# Stepwise changes to a minibinder for a Streptosporangiaceae ATP-binding protein

The target is an ATP-binding protein from Streptosporangiaceae, possibly a single domain of it.

Target sequence: MHNITDRADVPLLIPRQRDQDPSADPSGPLLREHIDAMIDLHPGGLTWRRVYPGFLHQVPHARHFTRYLLADARCRDDAEQIVAELAANAVHHTASGRAHGTFIVEIVRTTATVTLAVYDCGWGGVPRFDGPSPTGAEHGRGLAIVAALADQAGYEGDDVIGHRVWAKIHTPRRTGL

Starting binder sequence: DDLRIRSIKNLVRILMFMDPDDQEYAAEKLAKAISEQSPEFRKRLEKEGIIVKDGKLIVTSLD

The predicted pose of the binder on its target:
């Protein structure tokens, strides 16, 4: 039986990339965001966050990062797919894909669950997890894939500050751990 | 214990593929996080080849 309150233990982050100060060092903003949210080792596991520039060619990098981080997890392949769909959604449908836009990949790992999340820069409307679009177009189907692969999925935030779009996978218990 | 150790080892492996600027900074963050762990936990990490000394991450082996 998993702990349905696992995501409540994760600090809520505001997407900092939307607030990039033009006076800030151009070579430093990505590094600052990376540092602020990169690693939290907590009693139940760990949280990892990494900032990516808002380009589709960064999605494979987010997938590779997820694969390595979860190399020992049964859910690795599903988590990779989920991160790809969440990241692509941020780039395609939000200000994350606009000039100076970024997205943050967050992975929260506990003994009971893995939670994959992407923080976006907003301006893309409410995330929708329900099925294919009325016209059968490709857009929007990525979050439906997320909902199909995850045990739970959702979002928080708003269109002005950005959304955290997340998916949770329950991991099997292991005897003797 | 076991989950944290496995996850730390995975994180160390990721550091090897990061850009040098990100690698150095990520290593500092990981070292700080490890330094906040119990002496027992840090001792187990040392047996796995992961050591923190003077705020620096030192990796002597990875399996």
């Amino acid at each position: 039986m998993h702990n349905i309150t696992d995501r409540a233990d994760v600090p809520l982050l505001i997407p900092r990339q939307r607030d990039q100060d033009p006076s800030a060092d151009p070579s430093g903003p990505l590094l600052r965001e990376h540092i602020d949210a990169m690693i939290d080792l907590h009693p139940g596991g760990l949280t990892w966050r990494r900032v990516y520039p808002g380009f589709l060619h960064q999605v494979p990098h987010a997938r590779h990062f997820t694969r390595y981080l979860l190399a020992d997890a049964r859910c690795r392949d599903d988590a990779e797919q989920i991160v790809a769909e969440l990241a692509a959604n941020a780039v395609h449908h939000t200000a994350s894909g606009r000039a100076h836009g970024t997205f943050i990949v967050e992975i929260v790992r506990t003994t009971a669950t893995v939670t994959l999340a992407v923080y976006d820069c907003g301006w893309g409307g409410v995330p929708r997890f329900d099925g294919p679009s009325p016209t059968g177009a490709e857009h929007g189907r990525g979050l439906a894939i997320v909902a199909a692969l995850a045990d739970q999925a959702g979002y928080e935030g708003d269109d002005v500050i950005g959304h955290r779009v997340w998916a949770k996978i329950h991991t099997p218990r292991r005897t003797g751990l | 214990d076991d989950l944290r150790i496995r996850s730390i080892k995975n994180l160390v492996r990721i550091l090897m593929f990061m850009d040098p600027d990100d690698q150095e900074y990520a290593a500092e963050k990981l070292a700080k996080a490890i330094s906040e762990q119990s002496p027992e936990f840090r001792k187990r990490l040392e047996k796995e080849g992961i050591i923190v000394k003077d705020g620096k991450l030192i990796v002597t082996s990875l399996d």

All structures and binding outcomes here are computed predictions, not measurements.

## Step 1: Leu3, Leu30 and Ile34

Changing binder leucine 3 to methionine, leucine 30 to methionine and isoleucine 34 to arginine ranks far worse than the start. Leu3 originally rests against target Arg109, Thr110 and Thr111, and Leu30 against target Ile39, while Ile34 grazes target Leu41. The variant has no reliable binding pose, and no single change can be blamed.

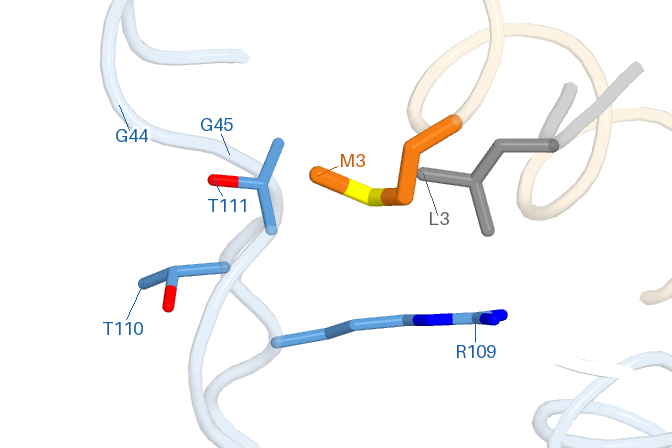
Leucine 3 to methionine near target Arg109, Thr110 and Thr111, with the old side chain gray, the new one orange and target residues blue. Only one of the repeated predictions is pictured each time, with dashes for its possible hydrogen bonds; the text follows the consensus of the predictions, so the two can differ.

## Step 2: Leu11 and Tyr25

With leucine 11 to glutamine and tyrosine 25 to lysine, the design ranks far worse and cannot be placed with confidence. In the parent sequence, Leu11 meets target Trp48 and Leu69, and Tyr25 meets target Ile35. Polar replacements probably suit these greasy surfaces poorly.

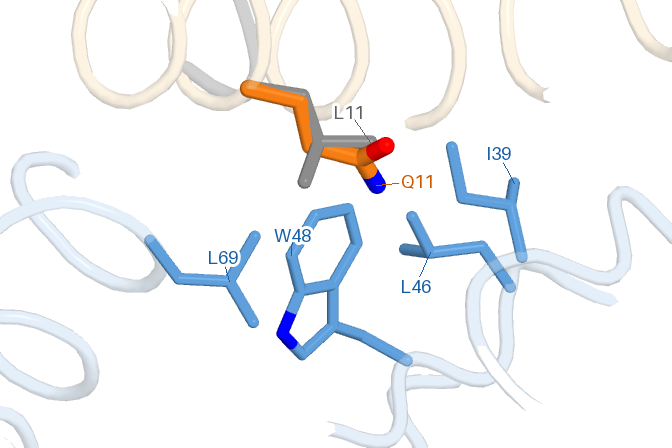
Leucine 11 to glutamine, overlaid on the earlier pose, near target Trp48 and Leu69.

## Step 3: Leu3 and Phe17

Leucine 3 to lysine plus phenylalanine 17 to glutamine also ranks far worse, leaving the pose uncertain. Lysine could be repelled by target Arg109. Phe17 has no stable target contact to lose, though it might support the binder's fold.

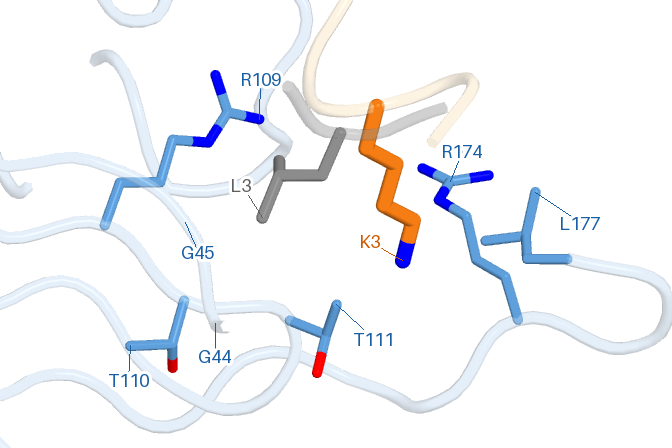
Leucine 3 to lysine, overlaid on the earlier pose, near target Arg109, Thr110 and Thr111.

## Step 4: Arg4, Ser7 and Met18

Arginine 4 to glutamine, serine 7 to phenylalanine and methionine 18 to leucine together rank far worse. Originally Arg4 touches target Gly45, Ser7 touches target Leu46 and Met18 brushes target Arg50. A bulky ring may not fit where serine sits, but without a trustworthy pose this remains a guess.

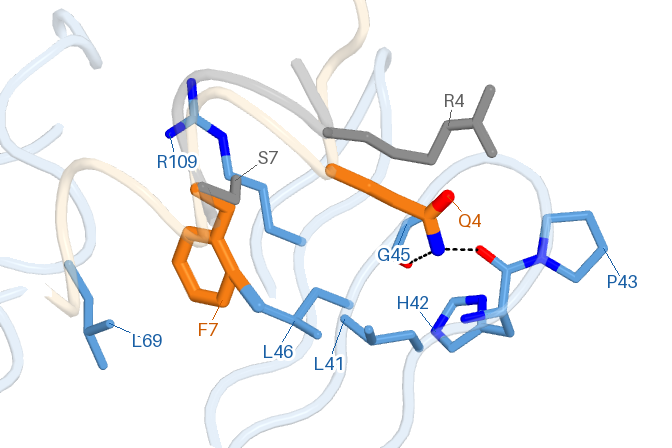
Arginine 4 to glutamine and serine 7 to phenylalanine near target Gly45 and Leu46.

## Step 5: Met16, Glu24 and Val59

Methionine 16 to proline, glutamate 24 to tyrosine and valine 59 to isoleucine give a design that ranks better and becomes the parent sequence. None of these positions holds a steady target contact, before or after. The binder shifts, with Asn10 packing on target Ala71 instead of Leu69, and Ile14 leaving target Phe65. The contacts do not explain the gain.

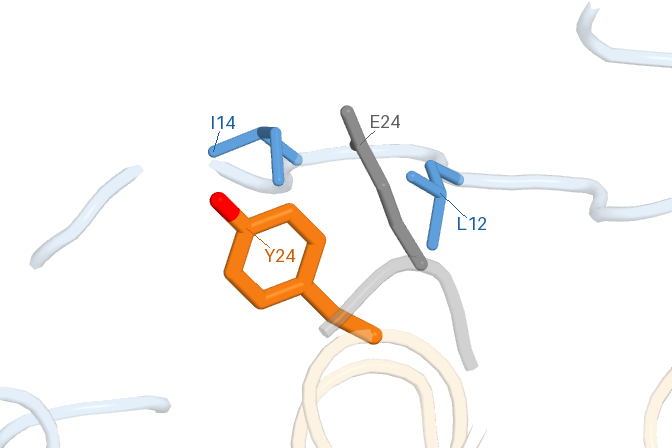
Glutamate 24 to tyrosine near target Leu12 and Ile14, with the old binder overlaid on the new pose.

## Step 6: Asn10, Ile14 and Tyr25

The combination of asparagine 10 to threonine, isoleucine 14 to alanine and tyrosine 25 to glutamate ranks worse. Thr10 keeps a hydrogen bond to target Asp72 but loses the one to the target's Leu69 backbone. Ala14 still touches target Tyr68, with less hydrophobic surface to offer. Glu25 forms a salt bridge with target Arg50, apparently too little compensation.

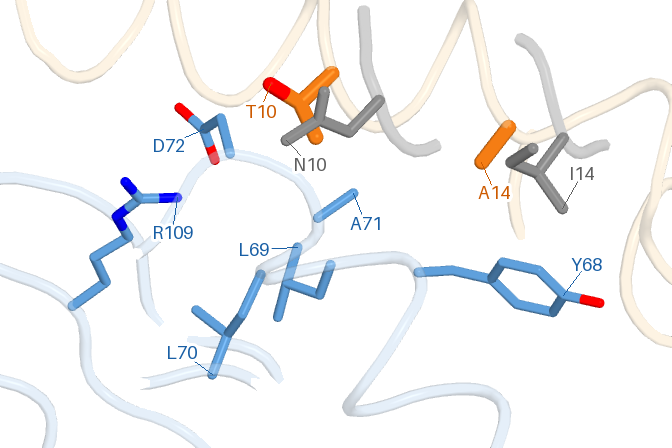
Asparagine 10 to threonine and isoleucine 14 to alanine near target Tyr68, Leu69 and Asp72.

## Step 7: Arg6 and Asp22

Changing arginine 6 to glycine and aspartate 22 to glutamate ranks worse. The pose moves, and Glu22 preserves the salt bridge to target Arg50. Glycine removes a like charge near target Arg109, but sacrifices the salt bridge to target Asp72 and may loosen the first helix.

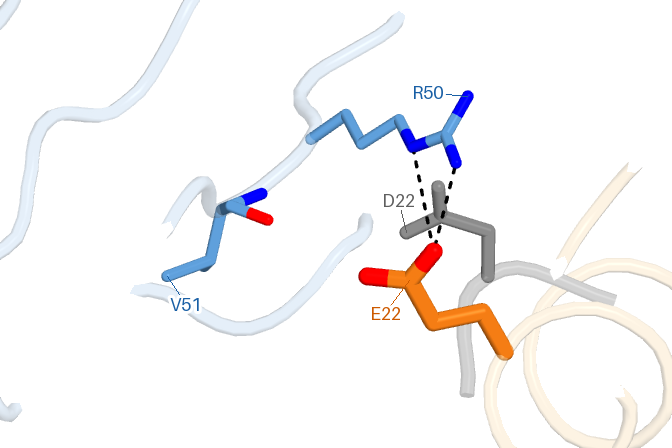
Aspartate 22 to glutamate near target Arg50 and Val51, with the old binder overlaid on the new pose.

## Step 8: Asp22

On its own, aspartate 22 to serine ranks worse. The short, neutral serine loses the salt bridge to target Arg50 and finds no lasting replacement as the binder shifts. This suggests the acid is useful here.

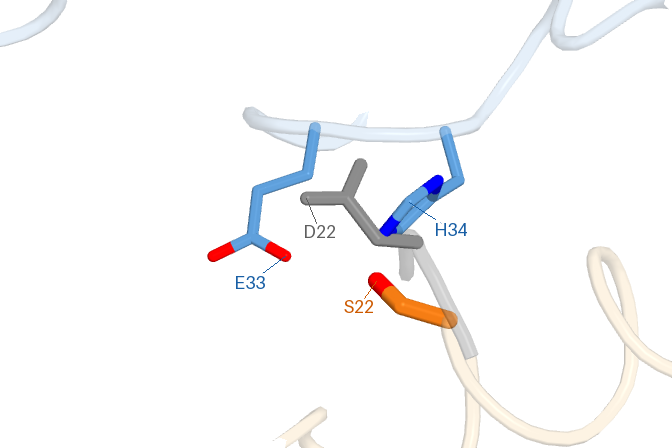
Aspartate 22 to serine near target Glu33 and His34, with the old binder overlaid on the new pose.

## Step 9: Asn10, Asp19 and Phe41

A variant with asparagine 10 to glycine, aspartate 19 to valine and phenylalanine 41 to lysine ranks far worse. It docks differently, without Asn10's hydrogen bonds to target Leu69 and Asp72 or Asp19's to target His61. Phe41 only skims target Leu41, so its replacement may matter more to the fold.

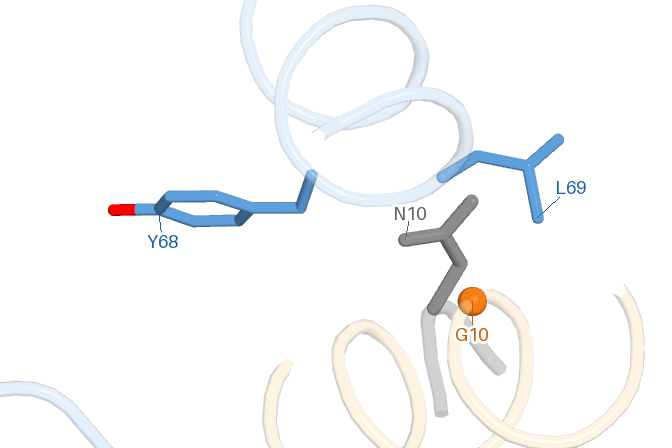
Asparagine 10 to glycine near target Tyr68 and Leu69, with the old binder overlaid on the new pose.

## Step 10: Ala26

Alanine 26 to isoleucine ranks better and is carried forward. Alanine hardly reaches target Ile39, Trp48 and Phe65, whereas isoleucine, in an adjusted pose, presses against both aromatic rings. The larger side chain probably fills spare hydrophobic space.

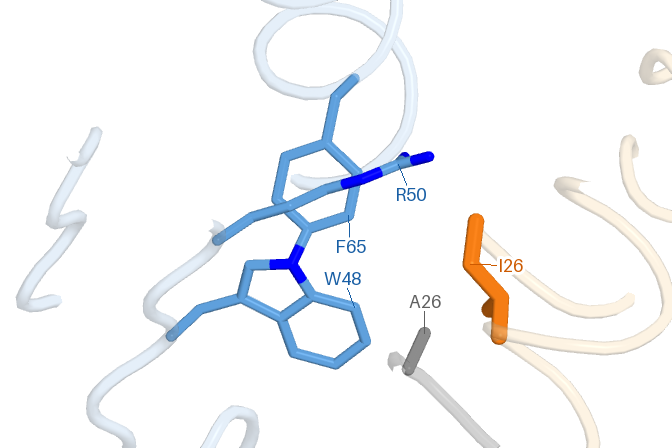
Alanine 26 to isoleucine near target Trp48, Arg50 and Phe65.

## Step 11: Leu11 and Met18

Leucine 11 to valine with methionine 18 to phenylalanine ranks far better, making this the parent sequence. Position 11 moves from target Tyr68 and Leu69 to Leu46 and Trp48. Position 18 leaves target Tyr68 and nestles among target Leu30, Met38, Trp48, Arg50 and Phe65, a largely hydrophobic pocket suited to an aromatic ring.

As the binder resettles, its Ile14 gains target Trp48, Phe65 and Leu69, while Ile26 leaves Trp48 and Asp22 gives up its salt bridge. The broader packing plausibly outweighs these losses, though this step cannot divide credit between the changes.

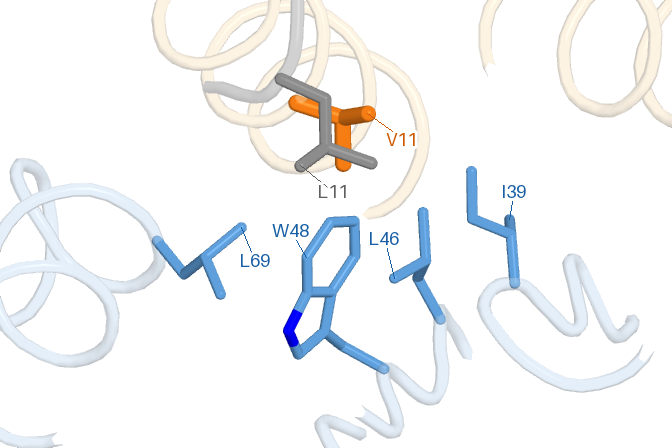
Leucine 11 to valine near target Leu46, Trp48 and Leu69, with the old binder overlaid on the new pose.

## Step 12: Phe18 and Gln23

Phenylalanine 18 to asparagine and glutamine 23 to histidine rank far worse as a pair. Position 23 has no steady target contact either way. Polar Asn18 abandons the pocket, the likelier cause, and binder Val11 and Ile14 lose packing as the pose slips.

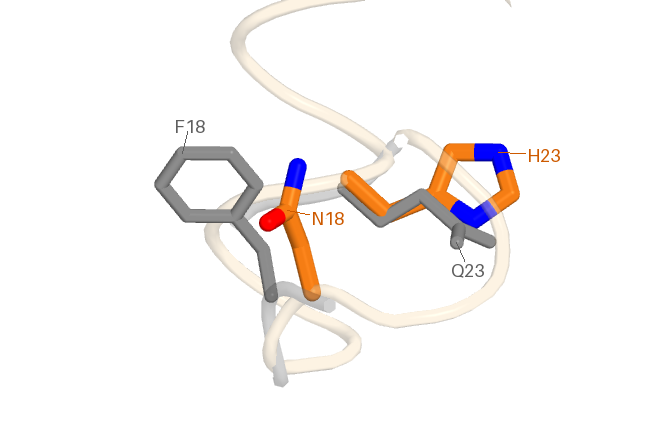
Phenylalanine 18 to asparagine and glutamine 23 to histidine, with the old binder overlaid and no target residue close enough to draw.

## Step 13: Phe17, Tyr24 and Ile59

After phenylalanine 17 to tyrosine, tyrosine 24 to glutamine and isoleucine 59 to leucine, the design ranks far worse. In the parent sequence Phe17 now lies against target Phe65 and Tyr68, and tyrosine loses both. Its hydroxyl may be unwelcome, although the other two changes, which lack steady target contacts, could act indirectly.

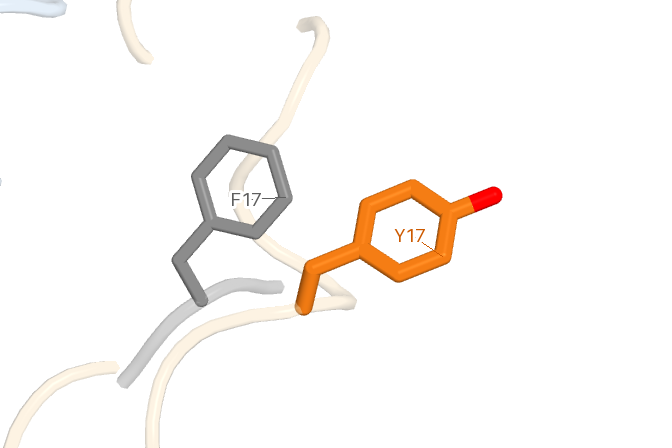
Phenylalanine 17 to tyrosine, with the old binder overlaid and no target residue close enough to draw.

## Step 14: Phe18

Phenylalanine 18 to leucine alone ranks far worse. Leucine makes none of the ring's pocket contacts, and the displaced binder loses Val11's contact with target Leu46 and Ile14's with target Trp48. Hydrophobicity seems insufficient here without the ring's size and flat shape.

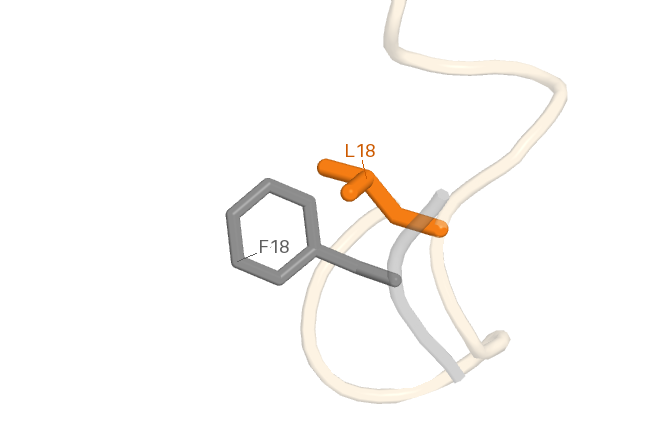
Phenylalanine 18 to leucine, with the old binder overlaid and no target residue close enough to draw.

## Step 15: Arg4 and Ile14

Pairing arginine 4 to histidine with isoleucine 14 to leucine ranks far worse. His4 adds hydrogen bonds to the backbone of target His42 and Gly45, but Leu14 misses target Trp48 and Val11 loses target Leu46. Close hydrophobic fit may matter more than extra polar contacts.

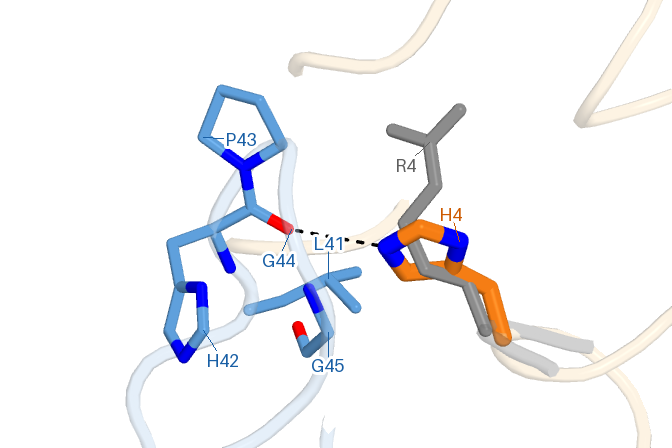
Arginine 4 to histidine near target Leu41, His42, Pro43 and Gly45.

## Step 16: Leu3 and Arg4

Leucine 3 to proline plus arginine 4 to valine ranks far worse. Position 3 loses target Thr110, and position 4 loses target Leu41. The shorter side chains may anchor the helix less well, and in the altered pose Val11 again leaves target Leu46.

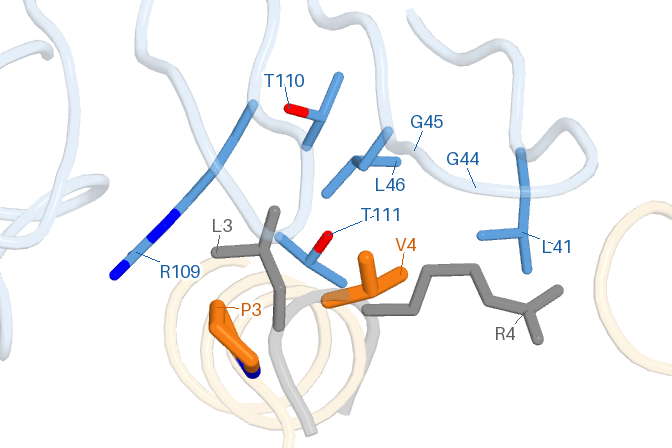
Leucine 3 to proline and arginine 4 to valine near target Leu41, Gly45 and Thr110, with the old binder overlaid on the new pose.

## Step 17: Asp22

The single change aspartate 22 to valine ranks far worse. In the parent sequence, Asp22 sits against target Pro29, Leu30 and Ile35 and hydrogen-bonds to that leucine's backbone. Valine's side chain cannot hydrogen-bond and merely brushes target Arg50. The binder shifts and Val11, Ile14 and Phe17 all lose packing, suggesting that aspartate helps hold the pose.

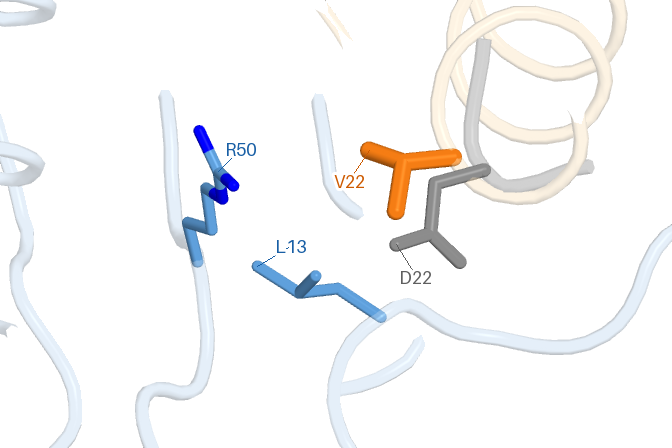
Aspartate 22 to valine near target Leu13 and Arg50, with the old binder overlaid on the new pose.

## What the target wants from a binder

The best design comes from step 11 and carries Val11, Pro16, Phe18, Tyr24, Ile26 and Ile59. It ranks far better than the start, with a confidently predicted interface.

Final binder sequence: DDLRIRSIKNVVRILPFFDPDDQYYIAEKLAKAISEQSPEFRKRLEKEGIIVKDGKLIITSLD

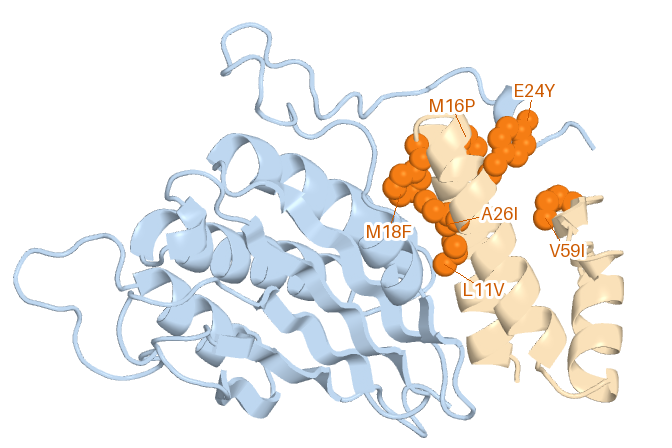
The final complex, with the target pale blue, the binder pale orange and side chains that differ from the start as orange spheres.

The predictions favor a closely fitted hydrophobic center around target Trp48 and Phe65. The clearest preference is phenylalanine at binder position 18. Beside it, compact Val11, branched Ile14 and aromatic Phe17 together cover target Leu46, Trp48, Phe65, Tyr68 and Leu69. Position 26 favors isoleucine over alanine, and finally rests on target Ile35 and Met38.

Around this center, the models favor aspartate at binder position 22 for hydrogen bonding to the target backbone. With evidence only from combined changes, they also support keeping Arg6 and Asn10 opposite target Asp72, and the long side chains of Leu3 and Arg4 at the start of the first helix.

The predictions argue against smaller or polar residues at position 18, serine or valine at 22, and, more tentatively, polar residues at 11 or 17 and bulk at 7. Even conservative swaps deserve caution if they disturb the central packing.